Researcher: The target is a DUF433 domain-containing protein from Actinomycetes, possibly just one domain of it, and the binder is a 91-residue minibinder.

Target sequence: MNHPAPAFGVPAPVVAHLSPPQRRYPRDTPLLERIVVDPEIVHGRPVVRGTRMRVADVLALLAAGSSVAEILEDYPYLTEDDIRACLQYAAAQVDHAILITS

Starting binder: SSRARLEARRNLERYGAGRDPAVVERFEAALRIVLRAIERGNAGGLAGLLAHLDSFDPDAARSFRRFLRENAELVDDEPIRRQLERLAARQ

Predicted structure:
């Protein structure tokens, strides 16, 4: 058998490979590559690559109370990383000061 | 609610008969999306439906839009009914 399961109690080396958290979407280049802005696709709205599913659509589903699992069941061409990419993209877009507050 | 689910099953059988399994799966998902939005009273649950319909071949899309037309008037929640009618009218 050439595919043993990882030994229980060996968590640290696997975690050490993870990059530090960053909140800007350029930091997560693989996730950024999942979002495409193309004038010929949904009038240039940000979409999940290979689909016509807008970032705004994913956000609206979450806001309406859909769980991630529910979205993945309903839209089988999406992955969990696609949903995470939508969230990260949106977070970067709104990460600015509110200029007209009190 | 049990009547709505029975009607959805009957529509799936009618519109999905003889089609590619992938088309049937997407048609079932689209029905589930509509039923769930109705049950929750939340038109926001329909947000991704157009992108899903855009993945249908023309025959499946036409069949689903016919389902929407035939059933939208049965929906009491006005925001949901209007969104279903809007989706049904697209070509």
């Amino acid at each position: 058998m050439n595919h043993p399961a990882p030994a229980f109690g060996v968590p640290a080396p696997v975690v050490a490979h993870l990059s530090p958290p960053q909140r800007r979407y350029p930091r997560d280049t693989p996730l950024l590559e999942r979002i495409v802005v193309d004038p010929e696709i949904v009038h240039g709205r940000p979409v999940v690559r290979g689909t016509r599913m807008r970032v705004a659509d994913v956000l609206a589903l979450l806001a309406a109370g859909s769980s991630v699992a529910e979205i993945l069941e309903d839209y089988p061409y999406l992955t969990e990383d696609d949903i995470r990419a939508c969230l990260q993209y949106a977070a970067a877009q709104v990460d600015h000061a509110i200029l007209i507050t009190s | 609610s049990s009547r709505a689910r029975l009607e959805a099953r009957r529509n799936l059988e009618r519109y999905g008969a003889g089609r590619d399994p992938a088309v049937v799966e997407r048609f079932e998902a689209a029905l589930r999306i509509v039923l769930r939005a109705i049950e929750r009273g939340n038109a926001g649950g329909l947000a991704g439906l157009l992108a899903h319909l855009d993945s249908f071949d023309p025959d499946a899309a036409r069949s689903f839009r016919r389902f929407l037309r035939e059933n939208a008037e049965l929906v009491d929640d006005e925001p949901i009914r209007r969104q279903l009618e809007r989706l049904a009218a697209r070509q």

What does the site look like?

Modeller: The target offers an acidic patch of Glu70, Glu73 and Asp74, beside a largely nonpolar surface of Met53, Ala60, Leu61, Ala64 and Tyr75. The binder's helix 2 faces the acids, while helix 3 lies along the nonpolar surface and reaches target Arg52. Every structure and binding outcome here is computed, not measured.

Researcher: Does the first round, Ala29Trp with Ile33Leu, improve predicted affinity?

Modeller: No, predicted affinity is far poorer. Ala29 rested against target Asp74; tryptophan hydrogen-bonds to that residue's backbone and leans on target Tyr75. Leu33 touches both, as isoleucine did. But the binder sits differently, perhaps to accommodate the bulky ring. The starting design remains the parent sequence, the best so far, on which each round builds.

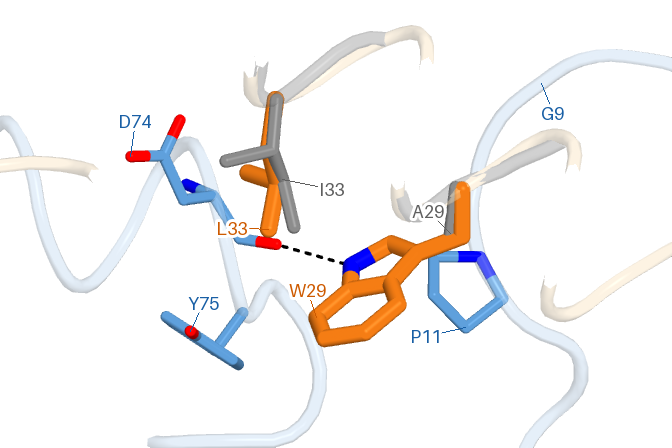
Ala29Trp and Ile33Leu near target Asp74 and Tyr75, the old binder overlaid on the new pose, with old side chains gray, new ones orange and target residues blue. Here and below, any dashes link polar atoms that lie close in one sampled model; the discussion ignores those that don't recur across predictions.

Researcher: Tell me whether Ala29Gly, Ala51Gly and Asp54His leave modelled binding better or worse.

Modeller: Much worse, with no reliable pose. The alanines touched target Asp74 and Met53, and Asp54 formed a salt bridge with target Arg52. Glycines remove contact surface and tend to loosen helices, while histidine gives up the negative charge.

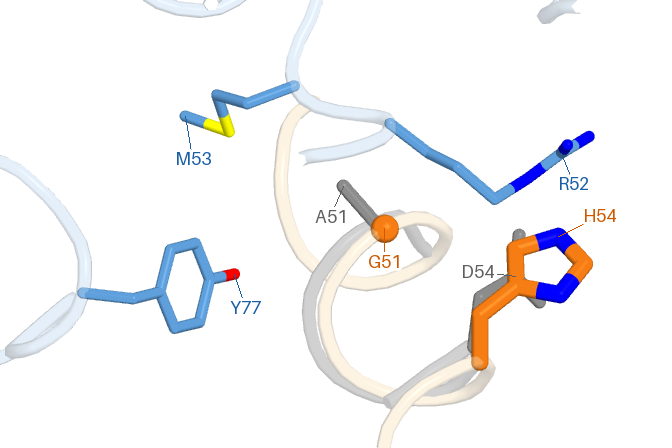
Ala51Gly and Asp54His, overlaid on the parent pose near target Arg52 and Met53.

Researcher: With Arg32Asn, Ala47Asp and Ala51Leu, would binding get stronger?

Modeller: No, it is predicted to weaken sharply, and the placement becomes uncertain. Arg32 hydrogen-bonded to the backbone of target Glu73 and paired with target Asp74; asparagine is shorter and neutral. Asp47 also puts a charge where alanine met nonpolar target Ala60 and Leu61, which is probably costly.

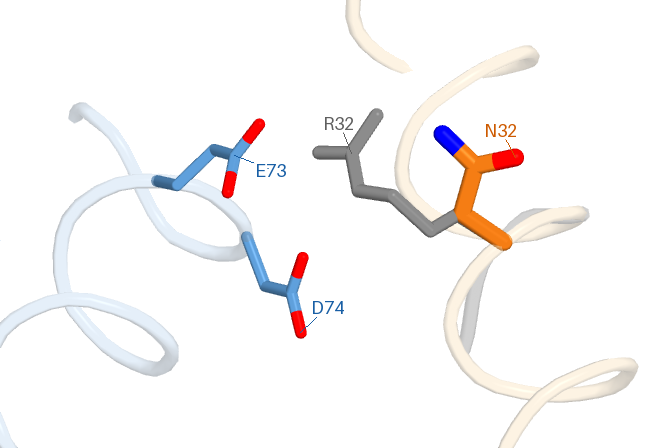
Arg32Asn, overlaid on the parent pose near target Glu73 and Asp74.

Researcher: Do Arg36Lys and Ala47Ile give better affinity?

Modeller: No, computed affinity is much poorer, without a dependable pose. Arg36 bridged target Glu70 and Asp74, which lysine's single amino group may struggle to do. Isoleucine suits the nonpolar surroundings of position 47 but may be too large.

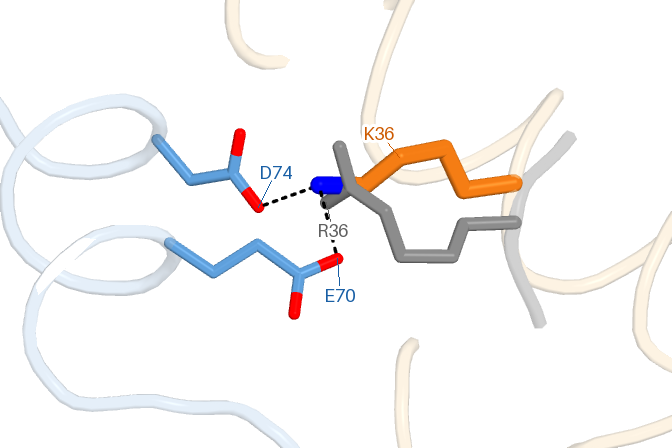
Arg36Lys with target Glu70 and Asp74.

Researcher: Is binding better or worse with Asn42Asp, Gly48Ile and Ala51Gly?

Modeller: Far worse in the prediction, which settles on no clear arrangement. Loop residue Asn42 hydrogen-bonded to the backbone of target Ala64, and aspartate's side chain cannot donate such a bond. Gly48 lay just within reach of target Met53, Asp57, Leu61 and Tyr75, so isoleucine may pry the surfaces apart.

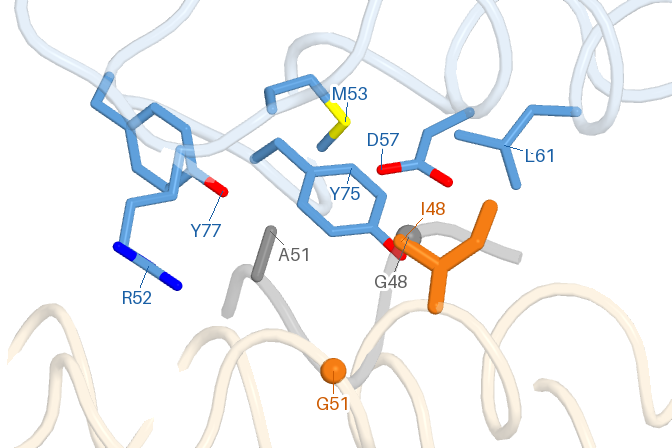
Gly48Ile and Ala51Gly among target Met53, Asp57, Leu61 and Tyr75.

Researcher: If the binder carried Gly44Ala, Gly45Leu and His52Asp, would it bind more strongly?

Modeller: Yes, it is predicted to, and this becomes the parent sequence. In helix 3, Leu45 nestles against target Ala64, which glycine only grazed. Ala44 stays in light contact, and Asp52 merely brushes target Tyr75, where histidine sat snugly. Binder Arg26 gains a hydrogen bond to the backbone of target Asp74. Binder Asp54 trades its salt bridge with target Arg52 for a backbone hydrogen bond, and binder Arg36 loses its bridge to target Glu70. Added nonpolar contact and a steadier helix are plausible reasons, but no single change can be credited.

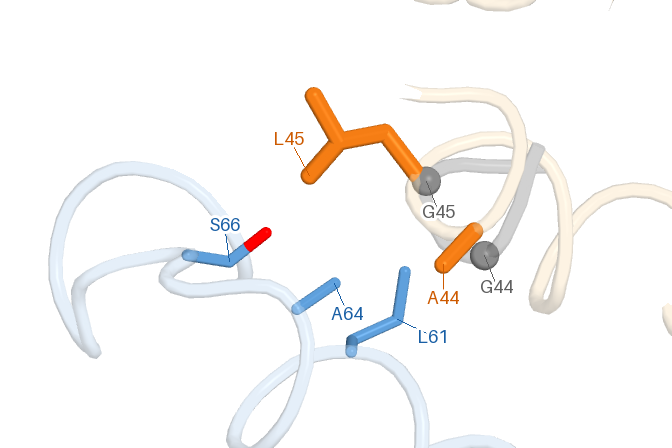
Gly45Leu and Gly44Ala beside target Leu61, Ala64 and Ser66.

Researcher: Do Asn42Val, Ala47Glu and Gly48Tyr improve affinity over this parent?

Modeller: No, expected affinity falls steeply, and no trustworthy complex emerges. Valine lacks the amide with which Asn42 could bond to target Ala64. Glutamate and tyrosine bring charge and bulk to where small residues faced target Leu61, probably crowding it.

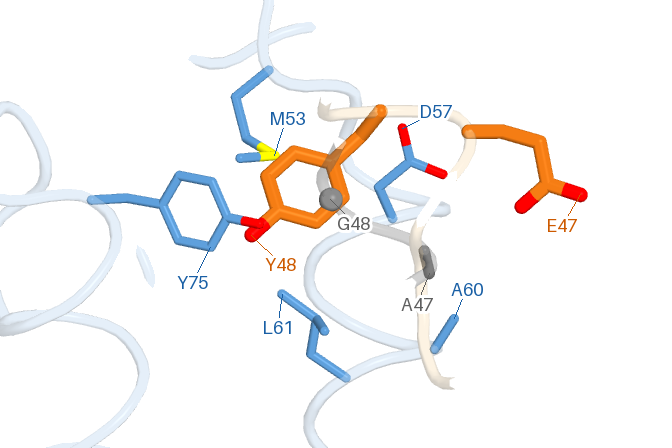
Gly48Tyr and Ala47Glu, overlaid on the parent pose near target Met53, Asp57 and Leu61.

Researcher: Do Arg32Lys and Asp52Tyr leave binding better or worse?

Modeller: Much worse, as modelled, with the pose unresolved. Lysine keeps the charge Arg32 offered target Asp74, though with fewer hydrogen-bonding options. Tyrosine adds a large ring where Asp52 just skimmed target Tyr75. This round cannot separate the two effects.

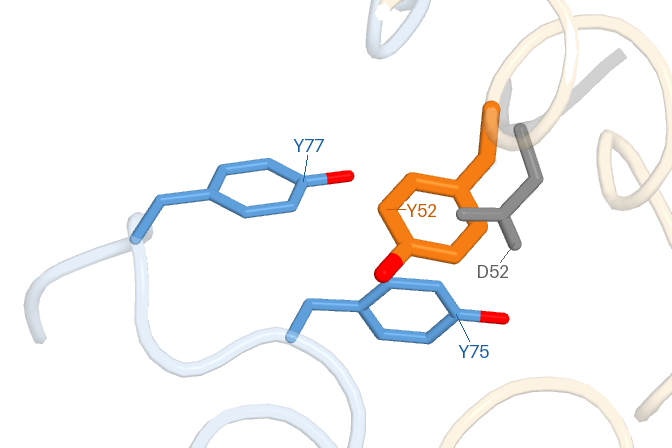
Asp52Tyr, overlaid on the parent pose near target Tyr75 and Tyr77.

Researcher: Would Arg40Val, Ala47Gly and Ala51Leu strengthen binding?

Modeller: No, predicted binding weakens greatly, and the binder finds no definite position. Valine cannot make Arg40's salt bridge with target Glu70. Gly47 loses the methyl that met target Leu61, and Leu51 may be too big against target Met53.

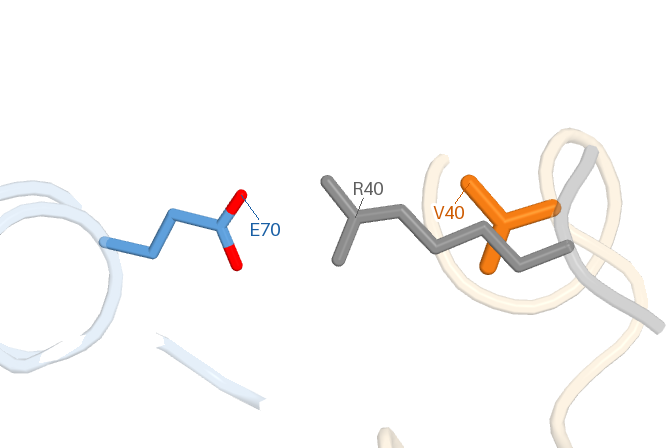
Arg40Val, overlaid on the parent pose near target Glu70.

Researcher: Do Arg32Lys and Leu50Ala give better affinity?

Modeller: Yes, predicted affinity is better, and both changes join the parent sequence. Lys32 forms a salt bridge with target Glu73, replacing arginine's bonds to that residue's backbone and to target Asp74. Leu50 was only loosely near target Arg54 and Asp57, and alanine still grazes the latter. Binder Arg36 regains its bridge to target Glu70, although binder Arg90 now approaches the like charge of target Arg54. Better pairing across the acidic patch may explain the gain. Asp52Tyr now looks the likelier problem in the earlier Arg32Lys round, unless Ala50 compensates here.

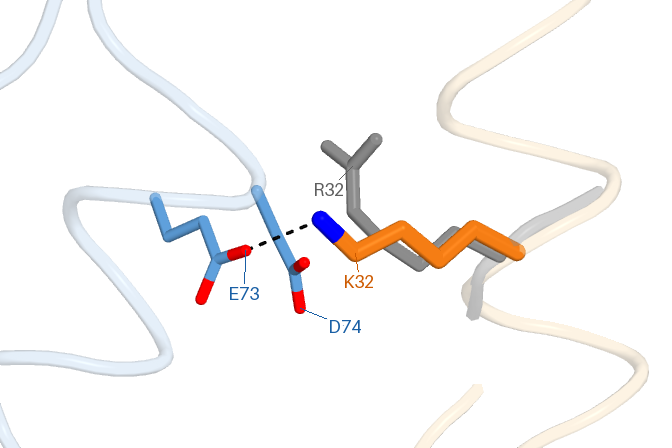
Arg32Lys with target Glu73 and Asp74.

Researcher: Tell me how the binder fares against the parent sequence with Arg36Met and Ala51Met.

Modeller: It is predicted to bind far worse, with no credible docking. Methionine is long like Arg36 but cannot form its salt bridges with target Glu70 and Asp74. Met51 needs much more room against target Met53 than alanine did.

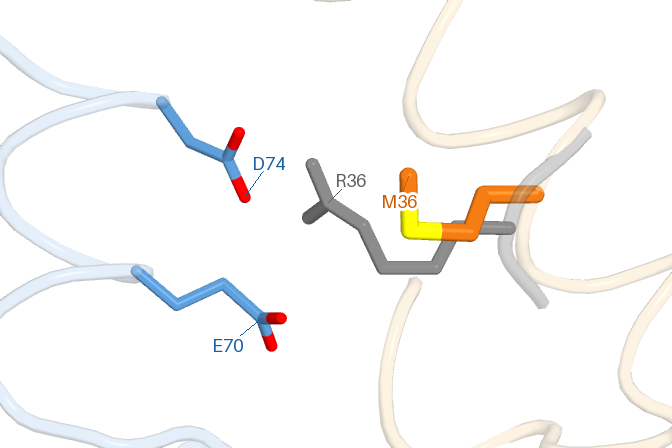
Arg36Met, overlaid on the parent pose near target Glu70 and Asp74.

Researcher: With Arg26Ala and Leu45Ala, would binding get stronger?

Modeller: No, it is expected to weaken considerably, and the pose is in doubt. Arg26 bonded to the backbone of target Asp74 and lay against target Tyr75, while Leu45 covered target Ala64. Alanine is probably too short for either role.

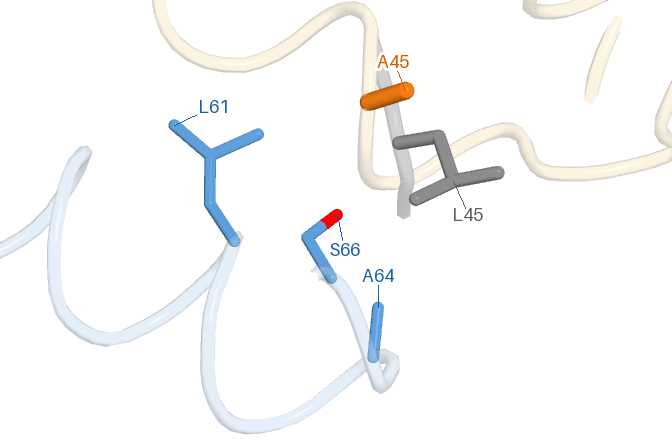
Leu45Ala near target Leu61, Ala64 and Ser66.

Researcher: Do Leu45Gln and Leu49Glu improve affinity?

Modeller: No, modelled affinity is far poorer, with no settled binding mode. Glutamine is a polar substitute for the leucine against target Ala64. Leu49 hardly reached target Tyr75, but glutamate there could be repelled by the acidic patch or disturb the binder's own fold.

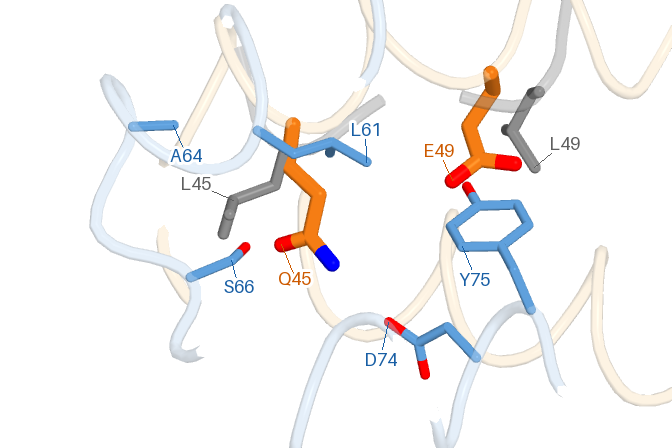
Leu45Gln and Leu49Glu, overlaid on the parent pose near target Ala64, Asp74 and Tyr75.

Researcher: Is binding better or worse with Lys32Pro and Ala47His?

Modeller: Much worse in the prediction. Pro32 makes no lasting contact where lysine paired with target Glu73, and His47 meets target Ala60 instead of Leu61. Binder Arg26 gains contact with target Tyr77, and binder Leu49 a backbone hydrogen bond with target Tyr75, but binder Arg36 lets go of target Glu70. Proline may distort helix 2, loosening its hold on the acids.

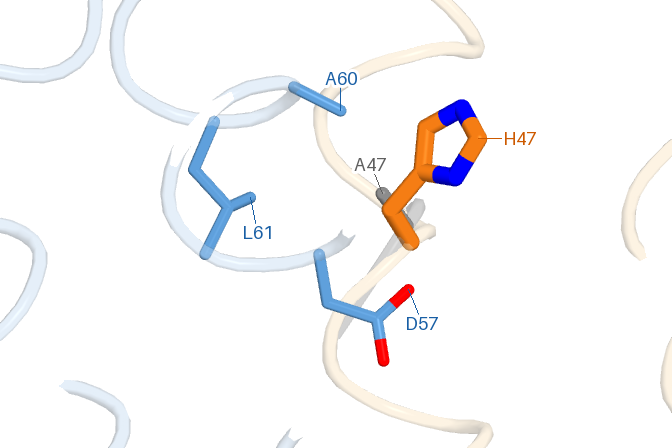
Ala47His beside target Asp57, Ala60 and Leu61.

Researcher: Would Asn42Ile and Ala44Met strengthen binding?

Modeller: No, computed binding is far weaker, and the placement is unreliable. Isoleucine, like aspartate and valine before it, has no side-chain donor for the backbone of target Ala64. Methionine adds bulk where Ala44 lightly touched target Leu61 and Ala64.

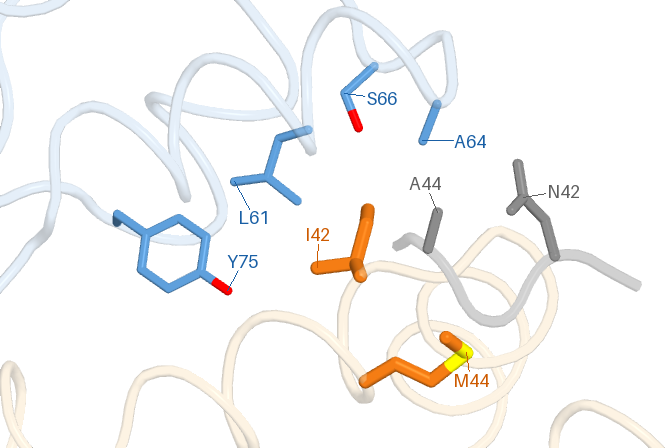
Asn42Ile and Ala44Met, overlaid on the parent pose near target Leu61 and Ala64.

Researcher: Do Ala50Met, Ala51Leu and Ser55Arg give better affinity?

Modeller: No, predicted affinity drops a long way, without a convincing pose. All three enlarge small residues in helix 3, which faced target Asp57, Met53 and Arg52 respectively. Crowding is plausible, as is repulsion between the new arginine and target Arg52.

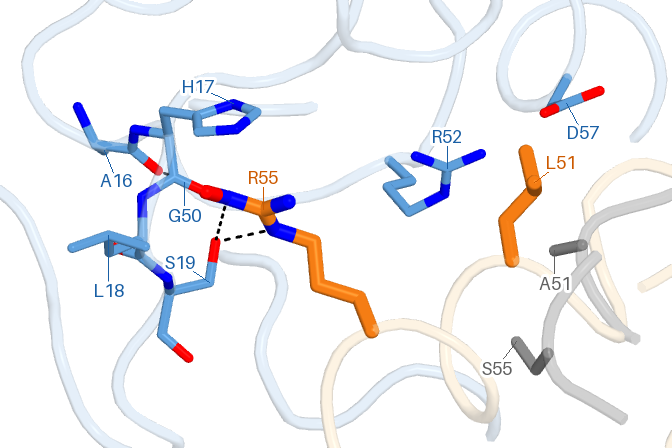
Ala51Leu and Ser55Arg with target Arg52 and Asp57.

Researcher: Do Lys32Met, Ala50Val and Asp54Glu leave binding better or worse?

Modeller: Far worse, as computed, and the arrangement is undetermined. Methionine cannot pair with target Glu73. Valine, near target Asp57, favors helices less than alanine does. Glutamate keeps the charge beside target Arg52, so the old contact offers no clear reason for it to hurt.

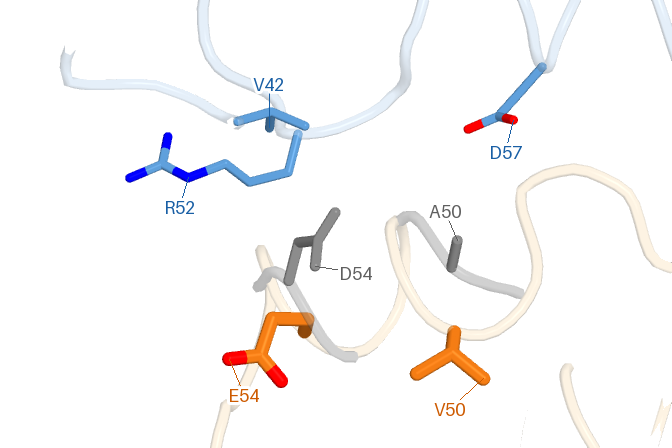
Asp54Glu and Ala50Val, overlaid on the parent pose near target Arg52 and Asp57.

Researcher: If the binder carried Arg26Glu, Ala47Val and Asp52Glu, would binding get stronger?

Modeller: No, it is predicted to weaken greatly, with no secure pose. Glu26 puts a negative charge where arginine bonded to the backbone of acidic target Asp74. Valine adds branching against target Leu61, and Glu52 lengthens a side chain that only skirted target Tyr75. The charge reversal is one likely contributor.

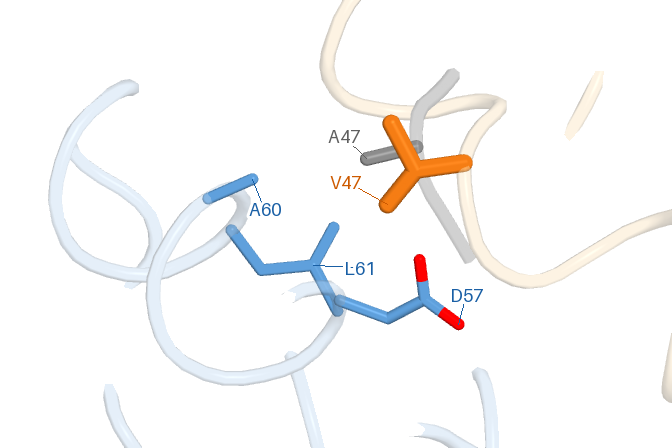
Ala47Val beside target Asp57, Ala60 and Leu61.

Researcher: Do Arg36Tyr and Gly48Ile improve affinity?

Modeller: No, expected affinity is much poorer, and no firm pose appears. Tyrosine cannot replace the salt bridges to target Glu70 and Asp74, and isoleucine again adds bulk where glycine passed close to target Met53 and Leu61.

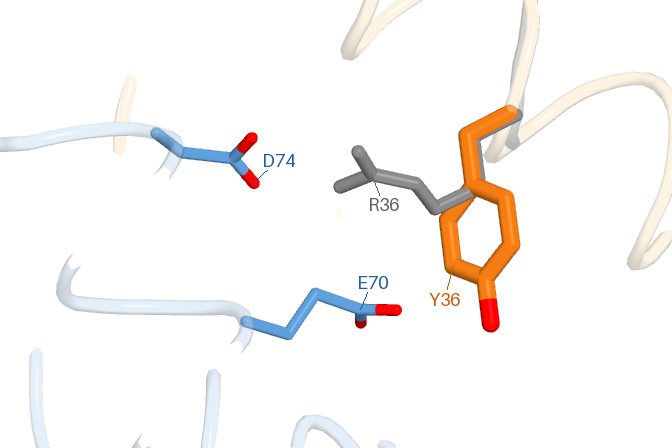
Arg36Tyr, overlaid on the parent pose near target Glu70 and Asp74.

Researcher: Which design is best overall?

Modeller: The one carrying Arg32Lys, Gly44Ala, Gly45Leu, Leu50Ala and His52Asp. It is predicted to bind better than the starting design, with a confidently modelled interface.

Final binder: SSRARLEARRNLERYGAGRDPAVVERFEAALKIVLRAIERGNAALLAGLAADLDSFDPDAARSFRRFLRENAELVDDEPIRRQLERLAARQ

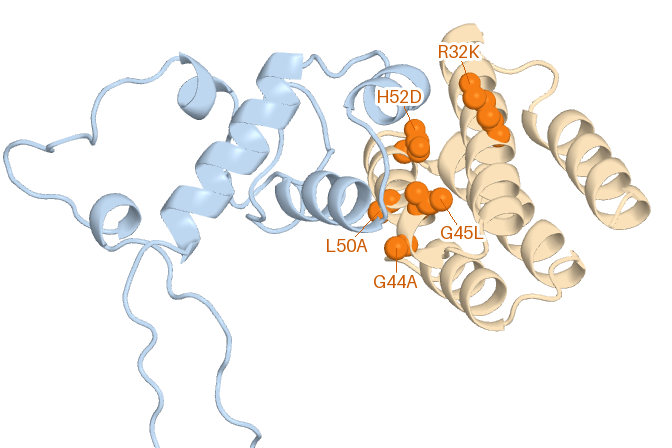
The final complex, target pale blue and binder pale orange, with side chains that differ from the start as orange spheres.

Researcher: What does this target want from a binder?

Modeller: Since changes always came in groups, each preference is an inference. The predictions favor positive side chains along helix 2: Lys32 for target Glu73, Arg36 for target Glu70 and Asp74, and Arg40 for target Glu70. Binder Arg26 bonds to the backbone of target Asp74, and nonpolar Ile33 rests against that residue and target Tyr75.

In the loop and helix 3, they favor Asn42's amide by the backbone of target Ala64, with nonpolar Leu45 covering that same residue. Binder Ala47, Gly48 and Ala51 seem best left as they are, small enough to sit close to target Leu61 and Met53, with binder Asp54 alongside target Arg52.

They argue against removing the positive charges facing the acidic patch, putting proline in helix 2, shortening Leu45 or making it polar, and adding bulk or charge at binder positions 47, 48 and 51. Trimming Ala47 or Ala51 to glycine also appears only in designs predicted to bind much worse.